# Antibody substitutions at a glutaredoxin surface

This site on a Pasteurellaceae glutaredoxin mixes two kinds of chemistry. Exposed aliphatic side chains and a cysteine-bearing loop lie among charged and polar groups, so a binder has to cover nonpolar surface while compensating any polar atoms it takes out of water. The binder here is an antibody Fv. All structures and outcomes on this page come from computation, and none is a measurement.

Target sequence: MLVEIYGCLSCLYCVRAKQLAEKMAIELADFEFKFIDMIAEGISKQDLAVRVGKAVDTVPQIFLDDQAVGGCTEFQQLVKQKFDIEL

Starting Fv: VH: QVQLVQSGAEVKKPGASVKVSCKASGYTFTDHAIHWVRQAPGQGLEWMGYIDPETSSTKYNEKFKGKATMTSDTSASTAYMELSSLRSDDTAVYYCARLRTPFDDDDEYWGQGTTVTVSS VL: DIVMTQSPSTLSASVGDRVTITCKASQSIRKALAWYQQKPGKAPKLLISDADTLESGVPSRFSGSGSGTEFTLTISSLQPDDFATYFCQQDYYLPFTFGQGTKLEIK

Folding the sequences together gives this model.
Amino acid sequence: MLVEIYGCLSCLYCVRAKQLAEKMAIELADFEFKFIDMIAEGISKQDLAVRVGKAVDTVPQIFLDDQAVGGCTEFQQLVKQKFDIEL
Amino acid sequence: QVQLVQSGAEVKKPGASVKVSCKASGYTFTDHAIHWVRQAPGQGLEWMGYIDPETSSTKYNEKFKGKATMTSDTSASTAYMELSSLRSDDTAVYYCARLRTPFDDDDEYWGQGTTVTVSS
Amino acid sequence: DIVMTQSPSTLSASVGDRVTITCKASQSIRKALAWYQQKPGKAPKLLISDADTLESGVPSRFSGSGSGTEFTLTISSLQPDDFATYFCQQDYYLPFTFGQGTKLEIK
């Protein structure tokens, strides 16, 4: 299972999403995540909109096994519902 | 209207500590980090760190680790910064701020500053 | 840490002048650069984000440009309200860092 987090480390919600994924990596077997630093990689919200299939207004943007989850709030809700993990 | 209102000026002796407060209003306190920035007299600005008010997680500029302790009280919508073991070169204006970050469309807000003077 | 170097340190100018302040980063920060104005006894005010995006309520005589390591702030026609100190700031990596400032004085 792979989680991809697109964002920046100066963004509070991006840091929260990364912290949740770090906790998931401790508590779940066969779990990996990647944090993609959009600033370092030169990735725009418009670049992400192509992959998401709609306008991207906020960061982070999270994918679970290539499926768009949404932002930090959607990721937190999904992880709590499926795995009973929260910060 | 978003406001950050800081506690008043402090005069301290070397070796003392000081706790500066930053009361936020006009937005959901836990939706944004509170950053702390210092400005020594006649000098530039130095970023000290931030606190996440929801998780109490902090990120410190390494220069201020051990000097500054950042906390918050979500029930009071207030952030705090405590400076320990004060020295004369800790004399500065200390700002709290809700800083804008990359990809953020929200406005940026600063407190009015708190002057801390350390003299023997 | 990313070092931000401003020039000049002090700039004397007259009302109506076009002025330019330069900021250099010690490594590429792409466009992650903000400009602030600060008047004595007041908190900094954000003027420009993302190197060239004018913030709400900021007069159009202010503009920013640059990417990578070199950035400029331009005031196209200086007004009395513009005499202040100006700082650049990178928000590329933590810790955030500021330039040492440029004091813009009346000639």
């Amino acid at each position: 299972m792979l989680v991809e987090i697109y964002g920046c480390l100066s963004c509070l919600y991006c840091v929260r999403a990364k912290q949740l994924a770090e906790k998931m990596a401790i508590e779940l077997a066969d779990f990996e995540f990647k944090f993609i630093d959009m600033i370092a990689e030169g990735i725009s919200k418009q670049d992400l909109a192509v992959r998401v299939g709609k306008a991207v207004d906020t960061v982070p943007q999270i994918f679970l096994d290539d499926q768009a989850v949404g932002g930090c709030t959607e990721f937190q809700q999904l992880v709590k519902q499926k795995f009973d993990i929260e910060l | 209207q978003v406001q950050l209102v800081q506690s008043g000026a402090e005069v301290k002796k070397p070796g003392a500590s000081v706790k500066v407060s930053c009361k936020a209003s006009g937005y959901t306190f836990t939706d944004h980090a509170i950053h702390w920035v210092r400005q020594a007299p006649g000098q530039g600005l130095e970023w000290m760190g931030y606190i996440d008010p929801e998780t109490s997680s902090t990120k410190y500029n390494e220069k201020f680790k051990g000097k500054a302790t950042m906390t918050s009280d979500t029930s009071a919508s207030t952030a705090y910064m405590e400076l320990s073991s004060l020295r004369s070169d800790d004399t500065a204006v200390y700002y709290c701020a809700r800083l804008r970050t990359p990809f953020d469309d929200d406005d940026e807000y600063w407190g009015q500053g708190t002057t801390v003077t350390v003299s023997s | 840490d990313i070092v931000m170097t401003q020039s000049p340190s002090t700039l004397s100018a007259s009302v109506g002048d076009r002025v330019t302040i330069t900021c250099k980063a010690s490594q590429s920060i792409r466009k992650a650069l903000a400009w602030y104005q600060q008047k004595p006894g007041k908190a900094p005010k954000l003027l420009i984000s993302d190197a060239d995006t004018l913030e709400s309520g900021v007069p159009s005589r202010f503009s920013g440009s640059g990417s990578g390591t070199e950035f400029t702030l331009t005031i196209s026609s200086l007004q009395p309200d513009d005499f202040a100190t100006y700082f650049c700031q990178q928000d590329y990596y933590l810790p955030f860092t500021f330039g040492q400032g440029t004091k813009l004085e009346i000639k």

Numbering runs sequentially along each chain, without an antibody scheme. Binder residues are marked heavy or light, and unmarked residues belong to the target. Each step is made from the current lead, initially the starting Fv, and compared with it.

## Step 1: heavy E54->N and heavy P102->Q

Heavy E54 in CDR-H2 forms a salt bridge with target R16, and heavy P102 in CDR-H3 rests against C8 and I39. Replacing both with amide side chains is predicted to weaken binding.

Heavy N54 still touches R16 but cannot pair with its charge, and heavy Q102 keeps only I39. Light R30 also loses its hydrogen bonds to the backbone of I39 and A40. Either substitution could be responsible, and neither is kept.

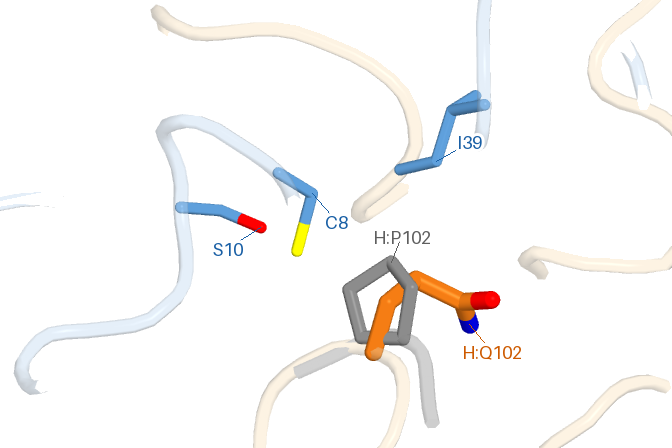
Heavy P102->Q beside target C8, S10 and I39, with the old side chain gray, the new one orange and target residues blue. Throughout, dashed lines are the polar contacts of just the one model drawn; the discussion ignores those that don't recur across predictions.

## Step 2: heavy T30->L, heavy Y50->L and light Y92->R

Heavy T30 in CDR-H1 hydrogen-bonds to R16 through its backbone, heavy Y50 in CDR-H2 grazes L9 and V15, and light Y92 in CDR-L3 covers I39 and A40. With two leucines and an arginine in their place, predicted affinity falls sharply.

The variant cannot be placed reliably on the target, so its contacts are unknown. A charge beside nonpolar I39 and A40 is one plausible cause.

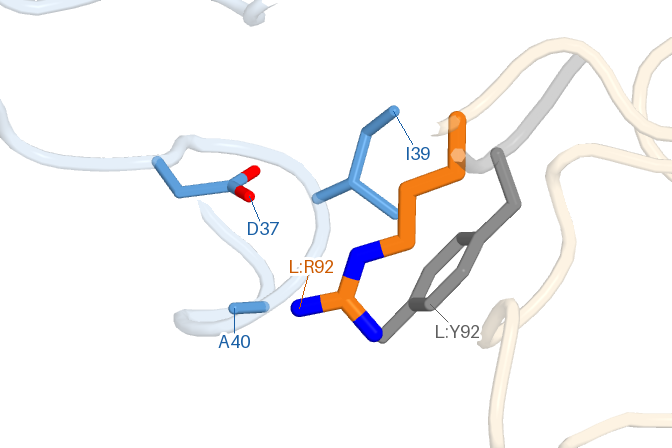
Light Y92->R with target D37, I39 and A40.

## Step 3: heavy D31->F

Phenylalanine replaces heavy D31 of CDR-H1, which hydrogen-bonds to Y13 through both backbone and side chain. Predicted binding is essentially unchanged, and the starting Fv remains the current lead.

Heavy F31 keeps only the backbone bond. The side-chain bond therefore seems to be worth little, as is common where water can serve as an alternative partner.

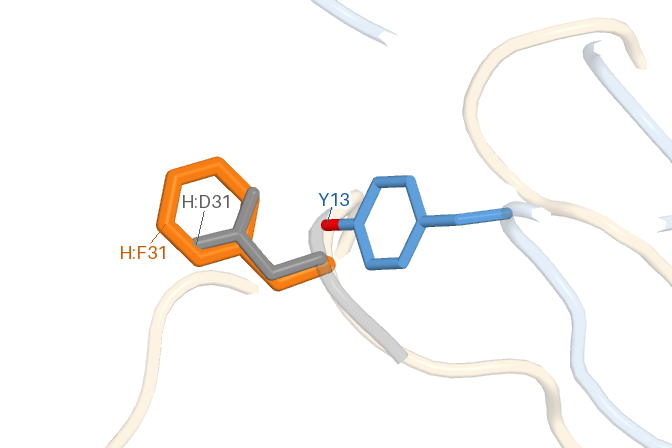
Heavy D31->F next to target Y13.

## Step 4: heavy T30->V, heavy H32->W and light F96->M

These substitutions involve heavy T30, with its backbone bond to R16, heavy H32, which brushes L12, and light F96 of CDR-L3, which sits against S10. The result is a large predicted loss.

No dependable model of the complex emerges. Tryptophan may be too bulky for this part of CDR-H1, but its effect cannot be separated from the other two changes.

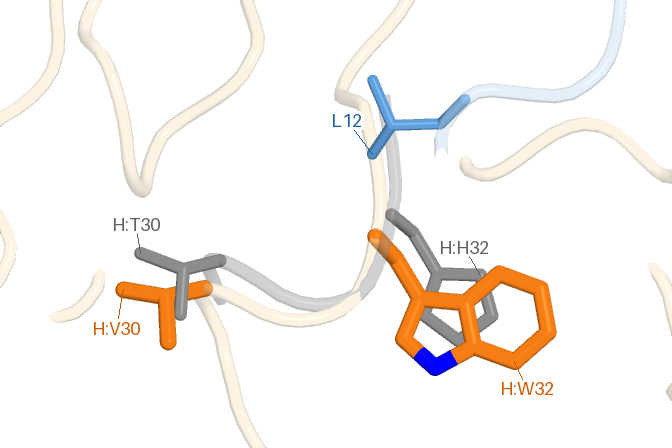
Heavy T30->V and heavy H32->W with target L12.

## Step 5: heavy E54->Y and light D91->S

Two acidic residues become neutral: heavy E54, a salt-bridge partner of R16, and light D91, at the fringe of S10 and I39 in CDR-L3. The variant is a better predicted binder and becomes the current lead.

Heavy Y54 lies against R16, while light S91 stays marginal. Light L94 gains contact with S10, and heavy D31 loses its side-chain bond to Y13. An aromatic ring can stack with arginine while heavy D52 still supplies a countercharge, which may explain the gain. Removing a carboxylate near I39 could also help.

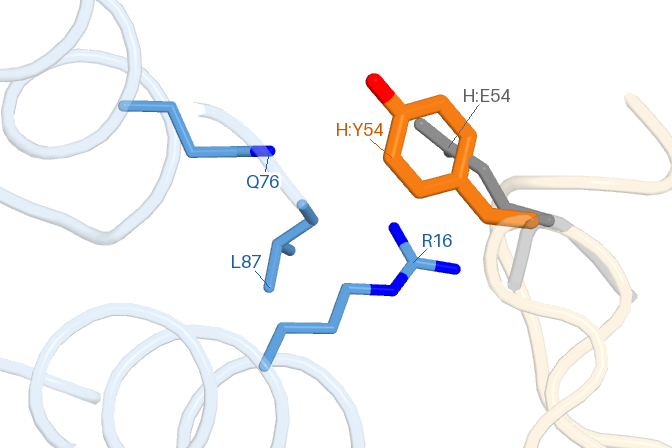
Heavy E54->Y with target R16, Q76 and L87.

## Step 6: heavy D31->P and light R30->N

Heavy D31, now bonded to Y13 by its backbone alone, becomes proline. Light R30 in CDR-L1, which hydrogen-bonds to the backbone of I39 and A40 and touches G42, becomes asparagine. Together they are predicted to weaken binding greatly.

Heavy P31 preserves the Y13 bond, but light N30 reaches only I39. New contacts from heavy D52 to R16 and from the light S91 backbone to S10 do not compensate. Asparagine is probably too short to span this stretch of target backbone, and proline may also strain CDR-H1.

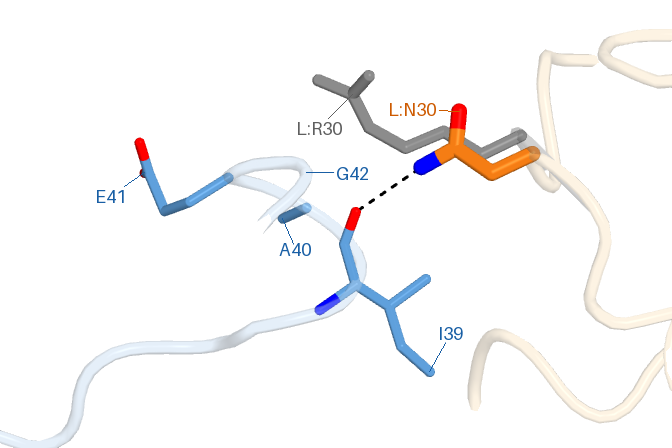
Light R30->N alongside target I39, A40, E41 and G42.

## Step 7: heavy Y54->T

Threonine replaces the heavy Y54 ring that lies against R16. Predicted affinity falls.

Heavy T54 touches R16 and even hydrogen-bonds to it, and heavy D31 regains its side-chain bond to Y13. Since this substitution is made alone, it suggests that a broad ring against the arginine is worth more than the added polar contacts.

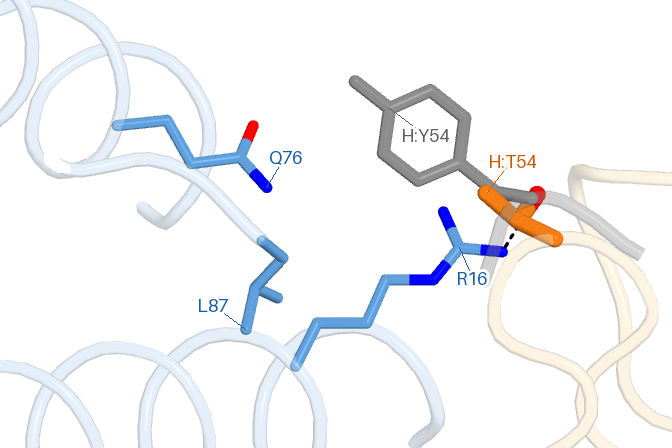
Heavy Y54->T with target R16, Q76 and L87.

## Step 8: heavy Y54->F, light Y92->F and light Y93->Q

Three tyrosines change: heavy Y54 against R16, light Y92 over I39 and A40, and light Y93, which has no consistent partner on the target. The combination gives a predicted gain, and all three substitutions pass into the current lead.

Both phenylalanines keep their predecessors' contacts, so the hydroxyls appear dispensable, and light Q93 still finds no steady partner. The contacts do not explain the improvement.

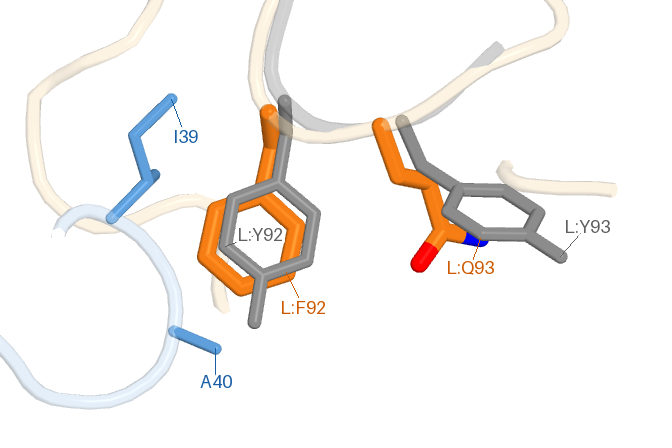
Light Y92->F and light Y93->Q with target I39 and A40.

## Step 9: heavy F103->H

Heavy F103 in CDR-H3 nestles among C8, M38, I39, K45 and V59. Histidine in its place makes a far poorer predicted binder.

Heavy H103 has a backbone bond to K45 but no longer reaches C8 or M38. Heavy P102 also loses C8, and heavy A33 loses L12. The smaller, more polar ring is probably a poor match for this largely hydrophobic pocket.

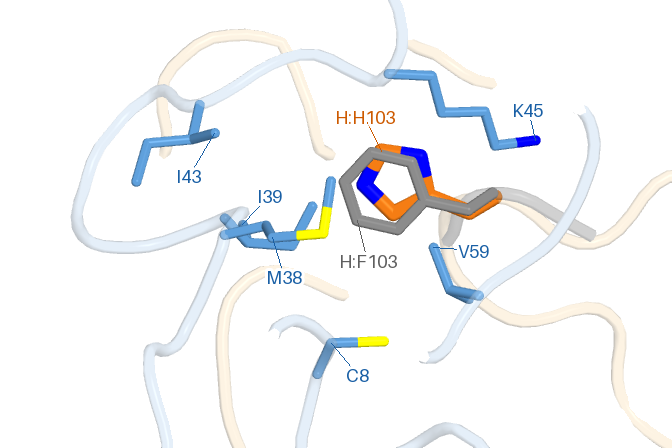
Heavy F103->H among target C8, M38, I39, I43, K45 and V59.

## Step 10: light F92->Y

This substitution returns the hydroxyl to light F92, the ring covering I39 and A40. Predicted affinity holds about level, and the current lead keeps phenylalanine.

Tyrosine makes the same contacts, so either ring seems to serve. The gain in step 8 thus more likely comes from heavy F54, light Q93 or both.

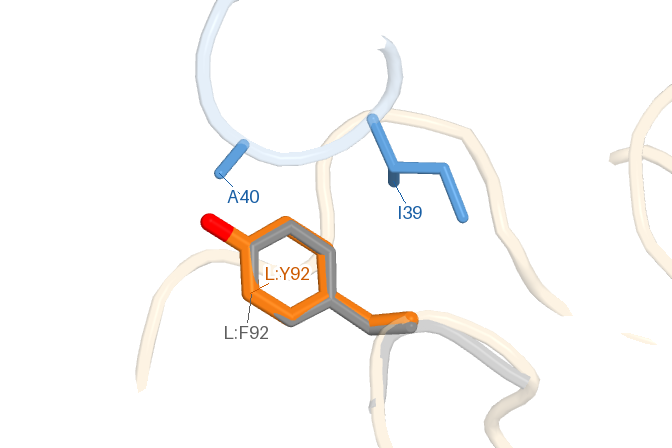
Light F92->Y beside target I39 and A40.

## Step 11: heavy D52->E, heavy S57->R and heavy F103->M

In CDR-H2, heavy D52 touches L12 and forms a salt bridge with R16, while heavy S57 hydrogen-bonds to Q19. Changing both, along with heavy F103 in its pocket, brings a steep predicted loss.

The binding orientation becomes too uncertain to read contacts from. A longer acid might misalign the salt bridge, the new arginine might repel R16, and methionine lacks the flat shape of the ring.

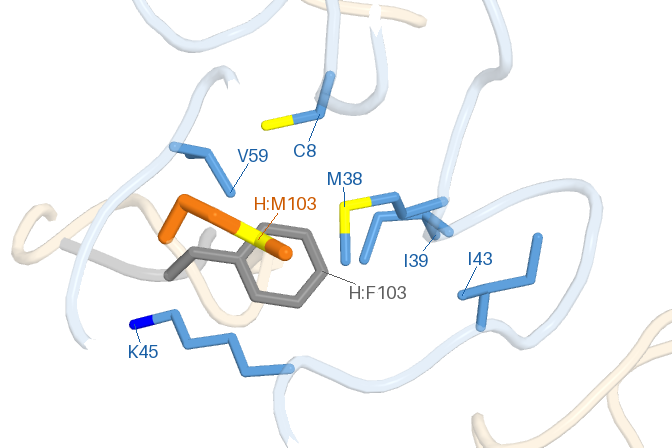
Heavy F103->M with target C8, M38, I39, I43, K45 and V59.

## Step 12: light A32->Y

Light A32 in CDR-L1 only just reaches I39. Tyrosine here is predicted to strengthen binding and joins the current lead.

Light Y32 makes full contact with I39, although heavy P102 loses C8 and light F92 loses A40. The ring probably fills space that alanine leaves open, burying more of the isoleucine.

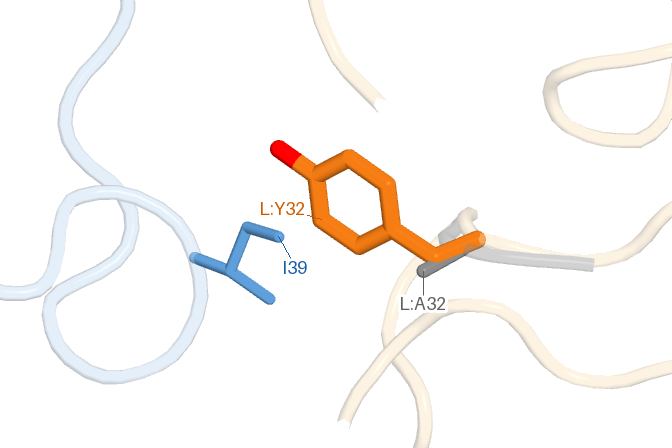
Light A32->Y next to target I39.

## Step 13: heavy P102->Y and light S91->E

Heavy P102 rests on I39, and light S91 skims the same residue. With tyrosine and glutamate at these positions, the variant is a poorer predicted binder.

The new side chains meet I39 much as before, while heavy D31 recovers its side-chain bond to Y13 and light F92 recovers A40. The contacts leave the loss unexplained, though a looser CDR-H3 or a charge near I39 could contribute.

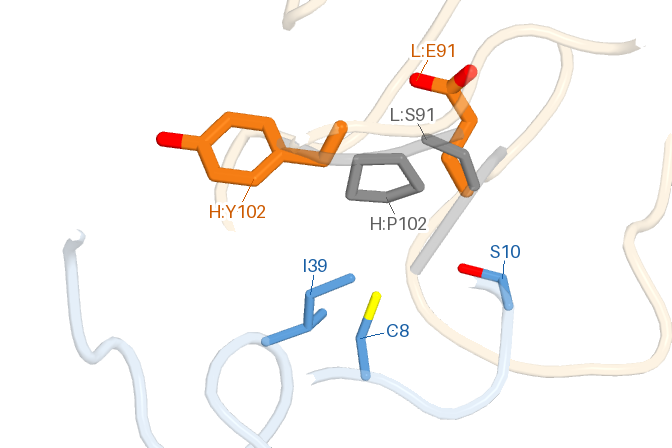
Heavy P102->Y and light S91->E with target C8, S10 and I39.

## Step 14: heavy A33->P

Proline replaces heavy A33, a CDR-H1 residue in contact with L12. This is predicted to weaken binding.

Heavy P33 still meets L12, and the heavy D31 side chain bonds to Y13 again. With no contact missing, the cost may lie in the backbone, where proline restricts geometry and removes an amide hydrogen.

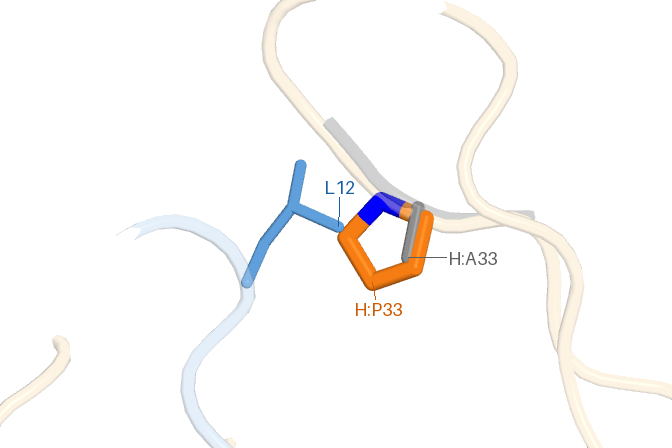
Heavy A33->P beside target L12.

## Step 15: heavy F54->N and heavy F103->Q

Amides replace two rings, heavy F54 against R16 and heavy F103 in the pocket around M38 and V59. Predicted affinity drops.

Heavy N54 stays on R16, and heavy Q103 retains I39, K45 and V59 but gives up C8 and M38. Regained contacts from heavy D31 to Y13 and light F92 to A40 do not offset this. Steps 7 and 9 suggest that both rings are missed.

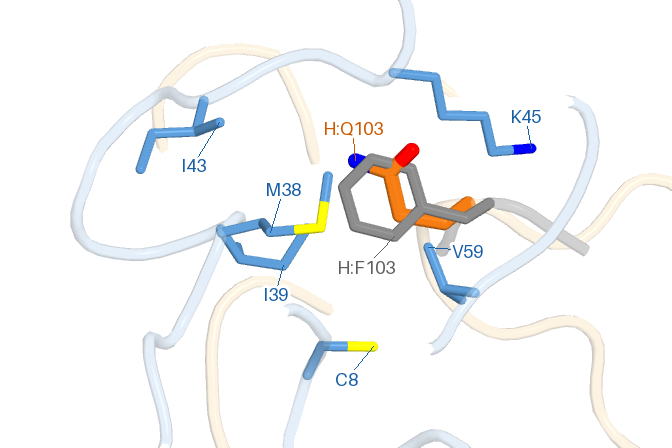
Heavy F103->Q among target C8, M38, I39, I43, K45 and V59.

## Step 16: heavy D52->M

Heavy D52 touches L12 and provides the remaining salt bridge to R16. Substituting methionine causes a large predicted loss.

The Fv shifts on the target, with heavy M52 against S10 and L12. Heavy T30 and heavy D31 lose their backbone bonds to R16 and Y13, heavy A33 trades L12 for S10, and heavy D31 and heavy Y50 pick up L12 and L9, respectively. The salt bridge probably holds the neighbouring loops in register.

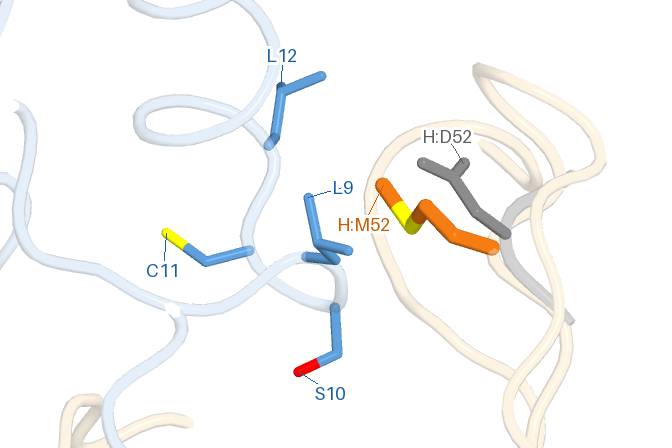
Heavy D52->M with target L9, S10, C11 and L12, the old binder laid onto the new pose.

## Step 17: heavy T101->W, light R30->Y and light L94->Y

Aromatic residues replace heavy T101 and light L94, which both touch S10, and light R30, which bonds to the backbone of I39 and A40. The variant is a much poorer predicted binder.

Heavy W101 spreads across S10, C11, L12 and Y13, and light Y94 bonds to the S10 backbone. However, light Y30 merely touches I39, and heavy F103 loses its backbone bond to K45. As in step 6, losing the arginine's hydrogen bonds is a plausible cause, though crowding around S10 may also matter.

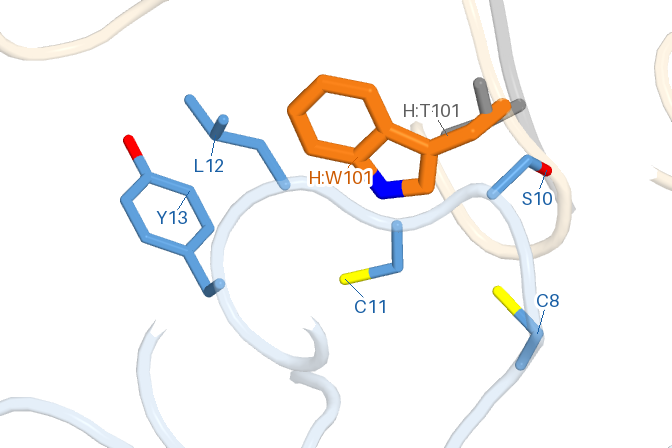
Heavy T101->W with target C8, S10, C11, L12 and Y13.

## Step 18: heavy A33->G and heavy F103->T

Two residues shrink, heavy A33 beside L12 and heavy F103 in its pocket. The outcome is a predicted loss.

Heavy G33 scarcely reaches L12. Heavy T103 keeps C8, I39, V59 and the backbone bond to K45, but no longer lies against M38 or K45. Reduced nonpolar burial probably outweighs the contacts gained elsewhere, including a hydrogen bond from heavy Y50 to the L9 backbone.

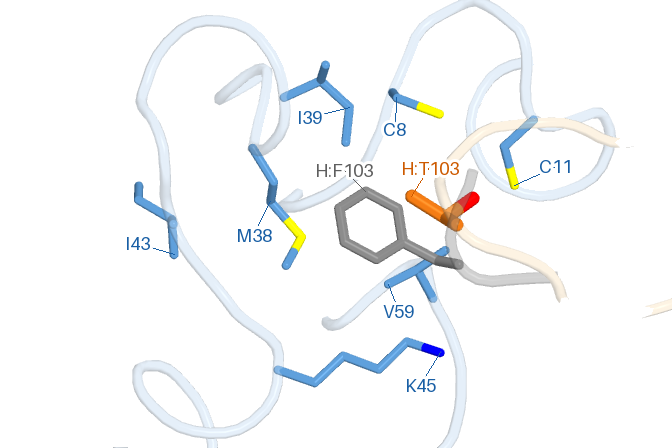
Heavy F103->T among target C8, C11, M38, I39, I43, K45 and V59.

## The final design

The best design overall is the lead from step 12, a far better predicted binder than the starting Fv, with a confidently modelled interface. It carries heavy E54->F, light A32->Y, light D91->S, light Y92->F and light Y93->Q.

Final Fv: VH: QVQLVQSGAEVKKPGASVKVSCKASGYTFTDHAIHWVRQAPGQGLEWMGYIDPFTSSTKYNEKFKGKATMTSDTSASTAYMELSSLRSDDTAVYYCARLRTPFDDDDEYWGQGTTVTVSS VL: DIVMTQSPSTLSASVGDRVTITCKASQSIRKYLAWYQQKPGKAPKLLISDADTLESGVPSRFSGSGSGTEFTLTISSLQPDDFATYFCQQSFQLPFTFGQGTKLEIK

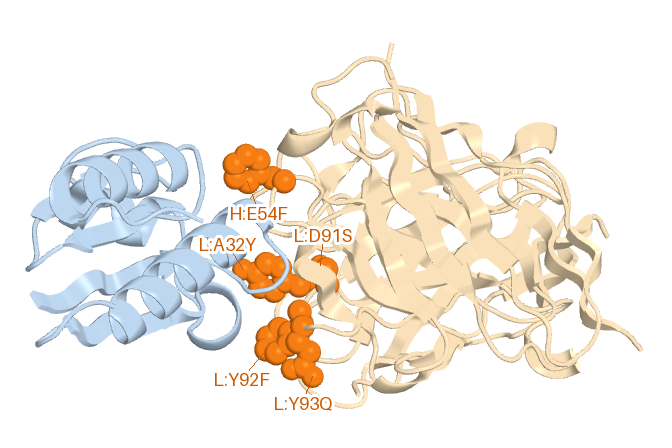
The whole final complex, with the target pale blue, the binder pale orange and side chains that differ from the start as orange spheres.

## What this target wants from a binder

Along the helix bearing L12 and R16, the predictions favor aspartate at heavy 52 for the salt bridge, an aromatic ring at heavy 54 against the arginine, and alanine at heavy 33 beside the leucine. Heavy 30 and heavy 31 bond through their backbones, and heavy S57 reaches Q19. The side-chain bond from heavy D31 to Y13 appears dispensable.

Around I39, they favor phenylalanine at heavy 103, tyrosine at light 32 and either ring at light 92. Arginine at light 30, proline at heavy 102 and a small neutral residue at light 91 also look preferable, although these positions are only changed in combination. The same caution applies to heavy T101, light L94 and light F96 around S10.

The predictions argue against removing the charge at heavy 52, placing smaller polar side chains at heavy 54 or heavy 103, and putting proline at heavy 33. In these variants, extra contacts elsewhere do not make up for a lost salt bridge or a poorly filled hydrophobic pocket.